# Designing a Minibinder for a Class II Aldolase/Adducin-Type Domain

The target is a class II aldolase/adducin N-terminal domain-containing protein from Methanobacteriaceae, and the sequence shown may be one domain of it. The binder is a minibinder of 65 residues. Every structure and every binding effect described here is computed rather than measured, and any of them could be mistaken.

Target sequence: MNNEIIEDIVNTAHHIYDKDMIIGKAGNISIMDGDYIYITASGTDFKSLCYEDIIKVKIEDLSYTTNDDKKPSMETTLHTEIYKKRDDIKSVVHVHSPYATAFAFSNKRLIRLEGFGEITSEYIEEVDYYPPGSKKLADNASNMLKNEDAVLLKDHGVICVGKNIDEATLLCEYIEGIAKTQYITHVLNL

Starting binder sequence: SEEEKYELLDRFMSFFFEENEDDGTYTVSPKAREAIMAFARLVLGLTEEEVEAAIAAHRAELEAQ

Co-folded model of the target and the binder:
Amino acid sequence: MNNEIIEDIVNTAHHIYDKDMIIGKAGNISIMDGDYIYITASGTDFKSLCYEDIIKVKIEDLSYTTNDDKKPSMETTLHTEIYKKRDDIKSVVHVHSPYATAFAFSNKRLIRLEGFGEITSEYIEEVDYYPPGSKKLADNASNMLKNEDAVLLKDHGVICVGKNIDEATLLCEYIEGIAKTQYITHVLNL
Amino acid sequence: SEEEKYELLDRFMSFFFEENEDDGTYTVSPKAREAIMAFARLVLGLTEEEVEAAIAAHRAELEAQ
């Protein structure tokens, strides 16, 4: 049993909540371990998320077992498709951080700024809108994430990936930080 | 359209209301409130009064469930 993986997800969920990057029941976090992912259950609150809210899911067929009626995140397929297309990552973090999400609901593109590694592209890329939990969202987002470590989901939120959960989480924090900076700059130039 | 603006605002805001399990009330953090105001005013063109009313209405709807 991978109790360390579960603990990492639980602690990260609490950290993300404390940073106001997810409120309520909409976010999801996973860590890959071999043929499986450990992922947050659907309908769980990051503020109070506990060990029983983490579900082990087989990547190949999405099978899982629980002792209750909990189900893995409605975005489980999105997570597994990302892992299938990237062999260099071990964690996927999806949040609805307020400023980055506001960009996803707008016509403004989010400009990549200094402060997190090299600037490799001008903009944070954005996936077209697809219904949450849909196969189309999973396919299109995972395809874009082949060559990006963070994307915006139109009218939805943010997805970040990383070689471990800490790196994926730091990238989410970076995206929110540059989103707030660009909002402030926009206001100052009015 | 005007109705489409409020539908989009409600979808955006729906991510940021937190239930207080002790009494079933809902709150929005200061950071989330800033982002709601910024989005509604700059993207949707609503007035501050219209946004405050929309926040209150959304909260009331959640608390009535």

The site on the target is a mixed surface. Its centre is greasy and aromatic, with Pro98, Tyr99, Thr101, Ala102 and Phe105 close together on a helix. Tyr183 and Val187 lie on another helix, which also carries the charged residues Glu176 and Lys180. Around these sit Tyr17, Ile23, His96, His156 and two acids, Asp45 and Asp155.

The binder meets this surface mainly with two helices. Helix 1 supplies Leu8, Arg11, Phe12 and Phe15. Helix 2 supplies Lys31, Glu34, Ala35, Ala38, Phe39, Leu42 and Val43. Between them, Phe16 sits in a loop and Glu18 on a short strand.

Each candidate below carries one substitution, made on the template, which is the best design so far. A candidate that is predicted to bind better becomes the new template.

## Leu42 to His

Problem: Leu42 lies on the binder's helix 2, where it packs against the target's Tyr183 and His186. The substitution swaps an oily side chain for a polar, aromatic one. Is Leu42 to His good or bad for predicted binding?

Solution: Good. The candidate is predicted to bind better, and it becomes the template. His42 still packs against the target's Tyr183, and it now meets Val187 instead of His186. A likely reason is that histidine's ring can lie against a tyrosine while its polar atoms tolerate the water at an interface.

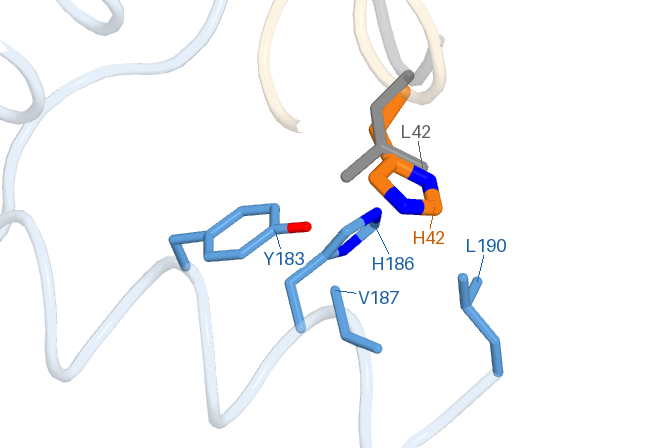
Leu42 to His on the binder, with the target's Tyr183, His186, Val187 and Leu190; the old side chain is gray, the new one orange and the target's residues blue. Each close-up shows one of several predicted models, with close polar atoms joined by dashes; the description keeps to bonds found in a majority of the models.

## Phe16 to Gln

Problem: Phe16 sits in the loop after helix 1 and packs against the target's Pro98 and Thr101. Glutamine is long but polar, and it has no ring. Is predicted binding better after Phe16 to Gln, or not?

Solution: Not. It is far worse, and the template keeps Phe16. Gln16 gains a hydrogen bond to the backbone of the target's His96 and still touches Pro98, but it loses Thr101. Nearby, the binder's Glu18 also loses its packing on Ile23. One new hydrogen bond probably does not repay the loss of a large greasy surface.

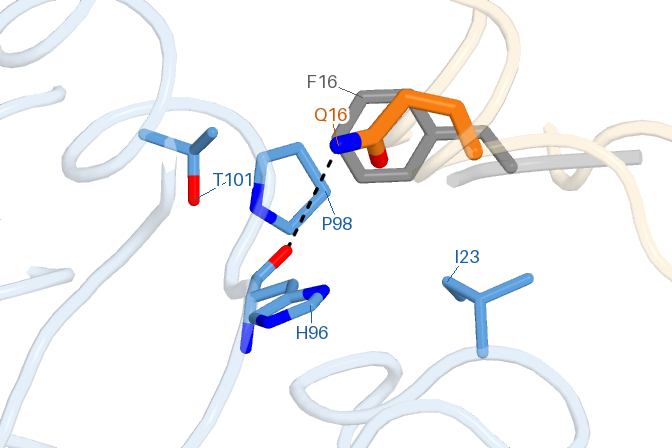
Phe16 to Gln on the binder, with the target's Ile23, His96, Pro98 and Thr101.

## Glu18 to Gln

Problem: Glu18, on the binder's short strand, hydrogen-bonds to the target's Tyr17 and packs on Tyr17 and Ile23. It also sits near the target's Asp45, which has the same negative charge. Glutamine has almost the same shape without the charge. Which direction does predicted binding move with Glu18 to Gln?

Solution: Downward, plainly, so Glu18 stays. This is instructive, because on paper the candidate gains a good deal. Gln18 hydrogen-bonds to Asp45 and to the backbone of Gly24, and the binder's Ser29 and Lys31 pick up hydrogen bonds of their own. What disappears is the contact with Tyr17 and Ile23. Perhaps that contact matters more than relief from the like charge, but the contacts alone do not settle it.

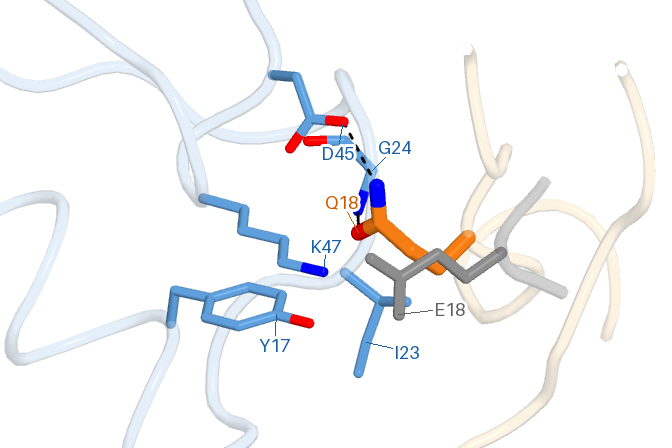
Glu18 to Gln on the binder, with the target's Tyr17, Ile23, Gly24, Asp45 and Lys47.

## His42 to Glu

Problem: The template now has His42, packed on the target's Tyr183 and Val187. Glutamate is also polar, but it is negatively charged and has no ring. Would His42 to Glu give tighter or looser binding?

Solution: Looser, by a wide margin in the prediction, and His42 remains. The model does not settle on a trustworthy arrangement for this candidate, so there are no new contacts to read. A plausible reading is that a charged, ringless side chain is a poor partner for a tyrosine and a valine. Polarity alone, then, does not explain why histidine is favored here.

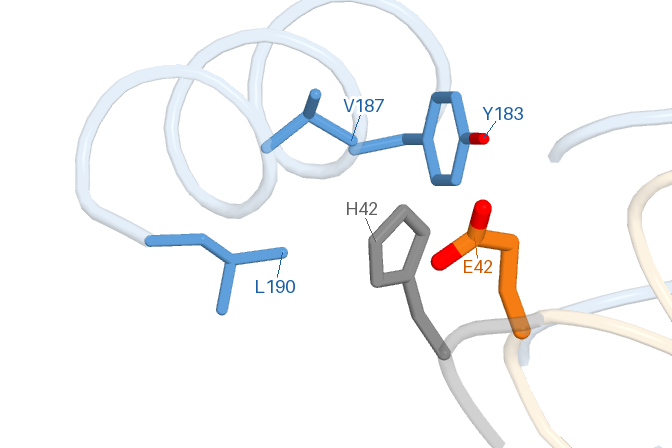
His42 to Glu on the binder, with the target's Tyr183, Val187 and Leu190.

## Arg11 to Leu

Problem: Arg11, on helix 1, forms a salt bridge with the target's Asp155. Leucine is oily and uncharged. Is there any predicted binding benefit from Arg11 to Leu?

Solution: None. It is a serious liability, and the template keeps Arg11. The predicted complex is too uncertain to show where Leu11 goes. The simplest inference is that Asp155 is left without its positive partner, something leucine cannot replace.

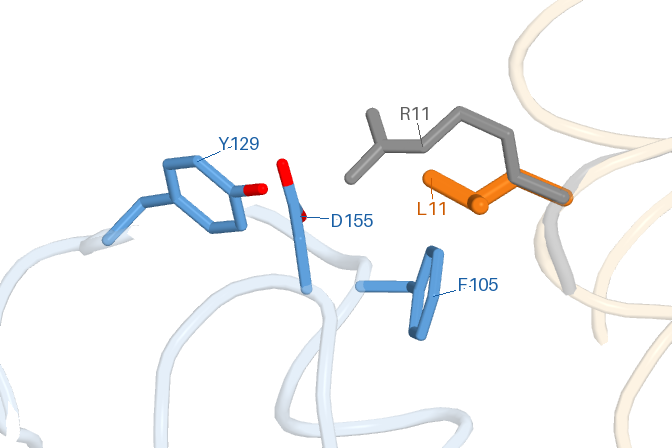
Arg11 to Leu on the binder, the variant laid onto the earlier design's pose, with the target's Phe105, Tyr129 and Asp155.

## Phe15 to Thr

Problem: Phe15, near the end of helix 1, packs against three of the target's rings: His96, Phe105 and His156. Threonine is much smaller and partly polar. Is Phe15 to Thr good or bad for predicted binding?

Solution: Bad, and by a large amount, so Phe15 stays in place. Thr15 reaches only His96, and the contacts with Phe105 and His156 are gone. The small side chain probably cannot cover the aromatic surface that phenylalanine fills.

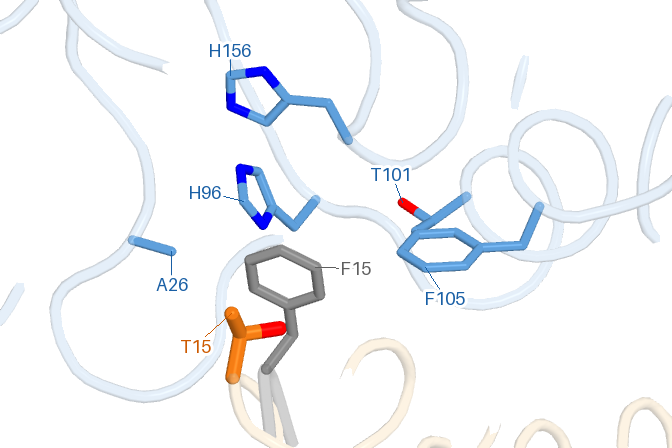
Phe15 to Thr on the binder, with the target's Ala26, His96, Thr101, Phe105 and His156.

## Glu34 to Phe

Problem: Glu34, on helix 2, hydrogen-bonds to the target's Tyr99 and forms a salt bridge with Lys180. Phenylalanine offers a ring to a neighborhood that already has several. Is predicted binding better after Glu34 to Phe, or not?

Solution: Not. It is much worse, and Glu34 is retained. No dependable placement emerges for Phe34. The likely cost is the lost charge pairing, since phenylalanine has nothing to offer a lysine in its place.

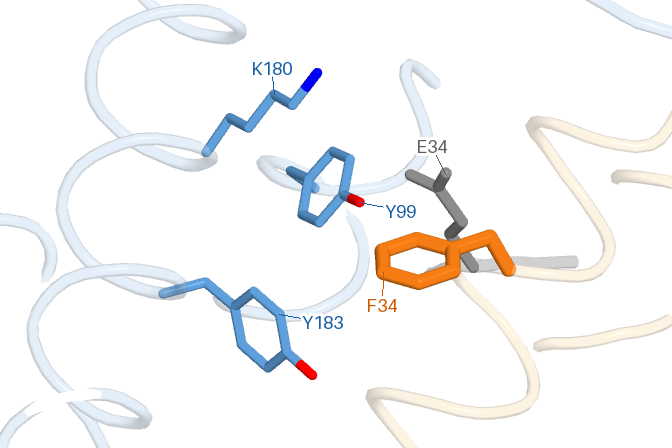
Glu34 to Phe on the binder, with the target's Tyr99, Lys180 and Tyr183.

## Val43 to Leu

Problem: Val43, on helix 2, packs on the target's Ser106. Leucine is just as oily and slightly larger. Which direction does predicted binding move with Val43 to Leu?

Solution: Downward, though less steeply than for many candidates here, and the template still carries Val43. Leu43 packs on the same serine, so the listed contacts do not explain the loss. The extra bulk may fit less well, but that is only a guess.

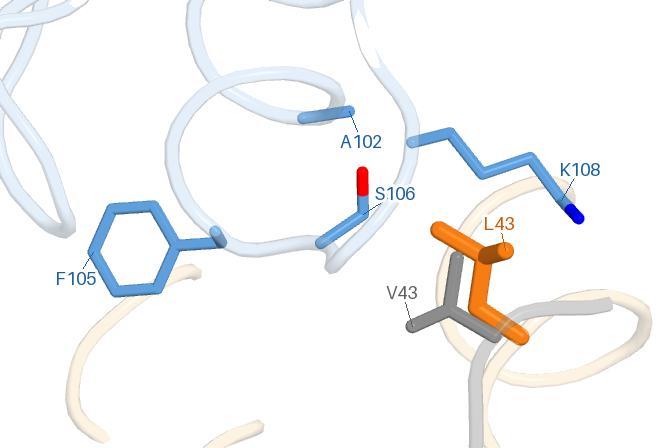
Val43 to Leu on the binder, with the target's Ala102, Phe105, Ser106 and Lys108.

## Arg11 to Ile

Problem: Arg11 comes up again, with its salt bridge to the target's Asp155. Isoleucine is another oily residue, but branched closer to the backbone than leucine. Would Arg11 to Ile give tighter or looser binding?

Solution: Looser, and strongly so in the prediction; the template does not change. Again the model gives no reliable pose. Both oily replacements lack the positive charge, which fits the idea that Asp155 needs a charged partner.

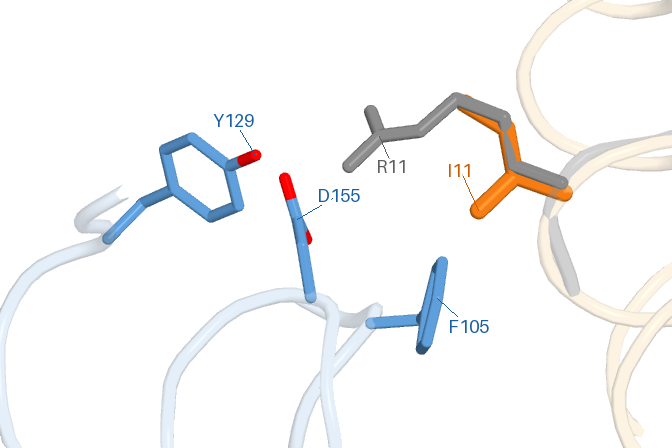
Arg11 to Ile on the binder, the variant laid onto the earlier design's pose, with the target's Phe105, Tyr129 and Asp155.

## Ala38 to Ser

Problem: Ala38, on helix 2, packs on the target's Tyr183. Serine is nearly the same size and adds a hydroxyl group. Is there any predicted binding benefit from Ala38 to Ser?

Solution: None. It is a marked liability, and Ala38 stays. The candidate has no confidently placed interface to inspect. Serine's polarity may suit this packed spot badly, yet the size of the drop is surprising for so small a change, and the contacts do not account for it.

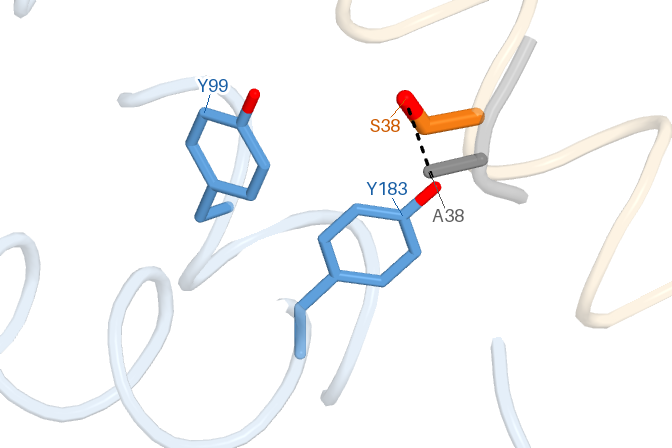
Ala38 to Ser on the binder, with the target's Tyr99 and Tyr183.

## Phe16 to Leu

Problem: Phe16 packs on the target's Pro98 and Thr101. Leucine keeps the oily character but gives up the ring. Is Phe16 to Leu good or bad for predicted binding?

Solution: Bad, again by a large amount, and Phe16 is kept. The predicted position of Leu16 cannot be relied on. Since leucine is still greasy, the result suggests that this position needs the size or flatness of an aromatic ring as well as an oily surface.

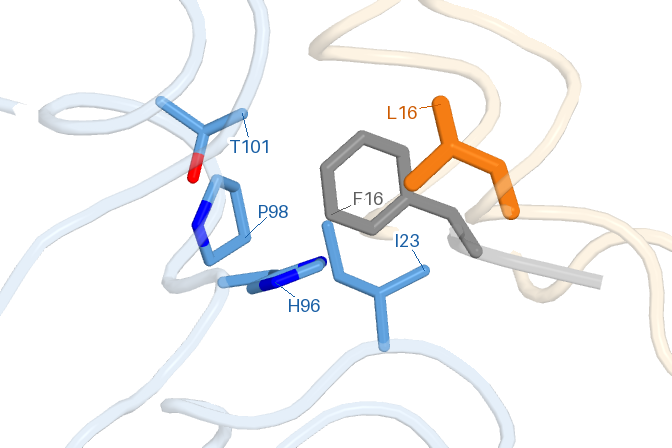
Phe16 to Leu on the binder, with the target's Ile23, His96, Pro98 and Thr101.

## Ala35 to Tyr

Problem: Ala35, on helix 2, sits against the target's Pro98 and Tyr99. Tyrosine could offer far more surface, but it needs far more room. Is predicted binding better after Ala35 to Tyr, or not?

Solution: Not. It is far worse, and the template retains Ala35. No convincing pose is found for the candidate. The likeliest reason is size: where alanine already touches the target, a bulky ring may have no space.

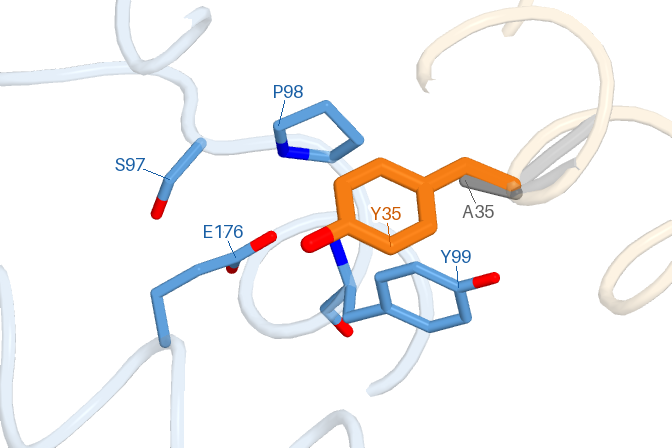
Ala35 to Tyr on the binder, the variant laid onto the earlier design's pose, with the target's Ser97, Pro98, Tyr99 and Glu176.

## Lys31 to Tyr

Problem: Lys31, at the start of helix 2, packs on the target's Asp20, Pro98, Tyr99 and Glu176, and it forms a salt bridge with Glu176. Tyrosine gives up the charge and brings a ring with a hydroxyl. Which direction does predicted binding move with Lys31 to Tyr?

Solution: Upward, and by a lot. Tyr31 joins His42 in the new template. It packs on the same four target residues and replaces the salt bridge with a hydrogen bond to Glu176, while the binder's Ser29 gains a hydrogen bond to Asp20. The aromatic ring probably suits Pro98 and Tyr99 better than a lysine chain does.

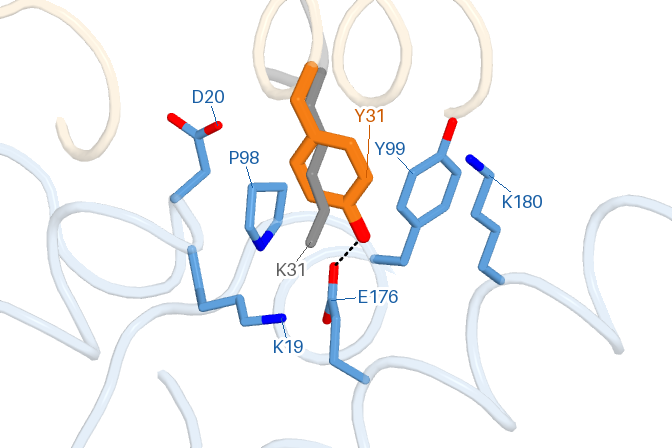
Lys31 to Tyr on the binder, with the target's Lys19, Asp20, Pro98, Tyr99, Glu176 and Lys180.

## Phe17 to Ser

Problem: Phe17 follows Phe16 in the loop but makes only marginal contact with the target, near Ile23. Serine is small and polar. Would Phe17 to Ser give tighter or looser binding?

Solution: Looser, by a plain margin in the prediction, so Phe17 stays. Ser17 has the same slight contact with Ile23, so nothing at the interface explains the decline. A residue can evidently matter to the prediction without touching the target much.

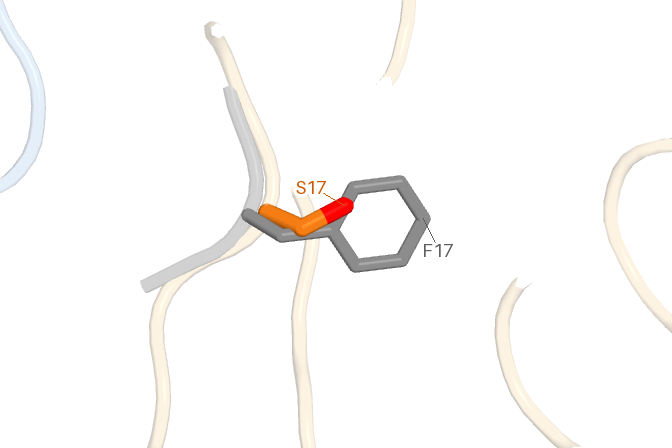
Phe17 to Ser on the binder, where no target residue is close enough to be drawn.

## Phe12 to Leu

Problem: Phe12, in the middle of helix 1, packs on the target's Thr101, Ala102 and Phe105. Leucine is oily but smaller, with no ring. Is there any predicted binding benefit from Phe12 to Leu?

Solution: None. It is a heavy liability, and Phe12 remains. Leu12 keeps Thr101 and Phe105 but loses Ala102. The binder's Phe39 gains contact with Ser106, which does not rescue the candidate. Leucine probably covers too little of this greasy patch.

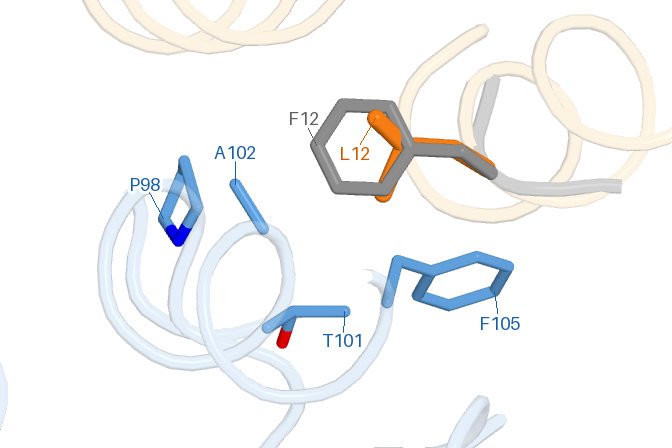
Phe12 to Leu on the binder, with the target's Pro98, Thr101, Ala102 and Phe105.

## Phe16 to Thr

Problem: The loop position returns, with Phe16 against the target's Pro98 and Thr101. Threonine is short, branched and partly polar. Is Phe16 to Thr good or bad for predicted binding?

Solution: Bad, by a large amount, and the template is unchanged. Thr16 has only a faint contact with Ile23 and no longer packs on Pro98 or Thr101. It is probably too small to fill the space.

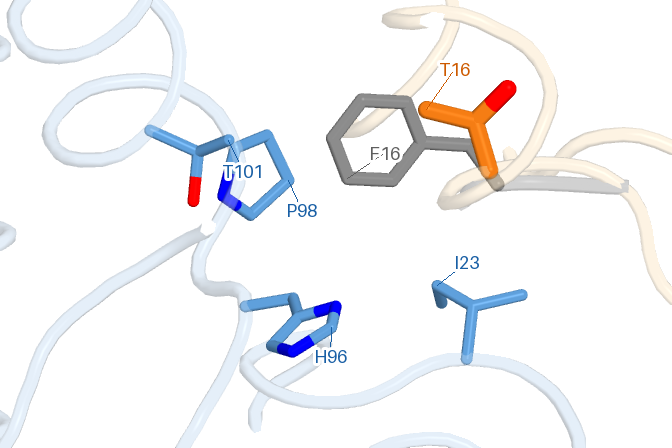
Phe16 to Thr on the binder, with the target's Ile23, His96, Pro98 and Thr101.

## Phe16 to Val

Problem: Valine has nearly the shape of threonine but is fully oily, so it helps separate size from polarity at Phe16, which packs on the target's Pro98 and Thr101. Is predicted binding better after Phe16 to Val, or not?

Solution: Not. It is far worse, and Phe16 stays. Val16 also has little more than a glancing contact with Ile23, and the binder's Glu34 loses its hydrogen bond to Tyr99. Restoring the oily character does not help, which points to size and the ring.

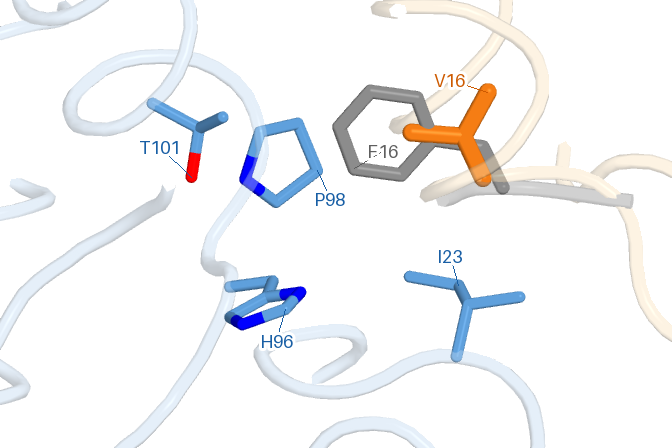
Phe16 to Val on the binder, with the target's Ile23, His96, Pro98 and Thr101.

## Leu8 to Lys

Problem: Leu8, early in helix 1, packs on the target's Phe105. Lysine has a long chain that ends in a positive charge, and the target's Asp155 is in the area, already paired with the binder's Arg11. Which direction does predicted binding move with Leu8 to Lys?

Solution: Upward, plainly, and Lys8 enters the template. It still packs on Phe105, hydrogen-bonds to that residue's backbone and adds a salt bridge with Asp155. Arg11 now packs on Phe105 too, while Phe16 loses its contact with Thr101. The gain probably comes from a second positive charge near the acid, with the greasy contact kept.

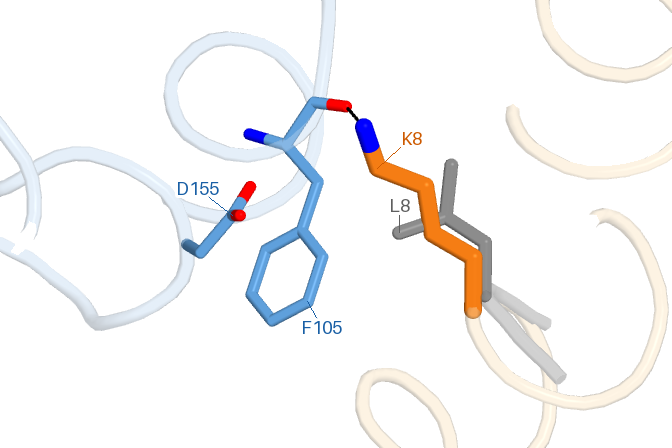
Leu8 to Lys on the binder, with the target's Phe105 and Asp155.

## The Final Design

The best design overall is the last template, which differs from the start by Lys8, Tyr31 and His42. It is predicted to bind far better than the starting design.

Final binder sequence: SEEEKYEKLDRFMSFFFEENEDDGTYTVSPYAREAIMAFARHVLGLTEEEVEAAIAAHRAELEAQ

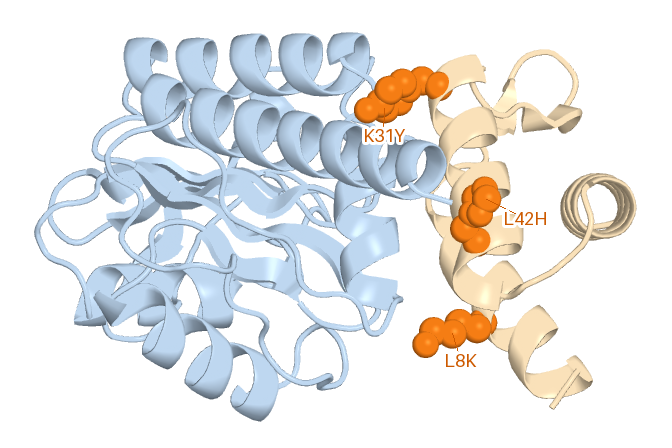
The whole final complex, with the target in pale blue, the binder in pale orange and the side chains that differ from the start as orange spheres.

## What This Target Wants from a Binder

The predictions favor large aromatic side chains over the target's greasy centre. Phe12, Phe15 and Phe16 carry this part, and every smaller or more polar replacement tried there is predicted to be far worse. At Phe16 even leucine fails. Tyrosine at position 31 suits Pro98 and Tyr99 while still bonding to Glu176.

Charge matters at the edges. Asp155 favors positive partners: Arg11 should stay charged, and Lys8 adds to it. Glu34 is best left to pair with Lys180, and Glu18 is best kept beside Tyr17, despite its uneasy closeness to Asp45.

Near Tyr183, the predictions favor histidine at position 42 over both leucine and glutamate. Helix 2 also needs small residues where it runs close to the target, so it is wise to avoid bulk at Ala35, a hydroxyl at Ala38 and extra size at Val43. The reasons at 38 and 43 remain unclear, as they do for Phe17, which matters despite hardly meeting the target.

A broader lesson is that a new hydrogen bond does not guarantee a gain. Gln16 and Gln18 both form them and are still predicted to be worse, whereas the three favored substitutions keep a key packing contact while changing the chemistry around it.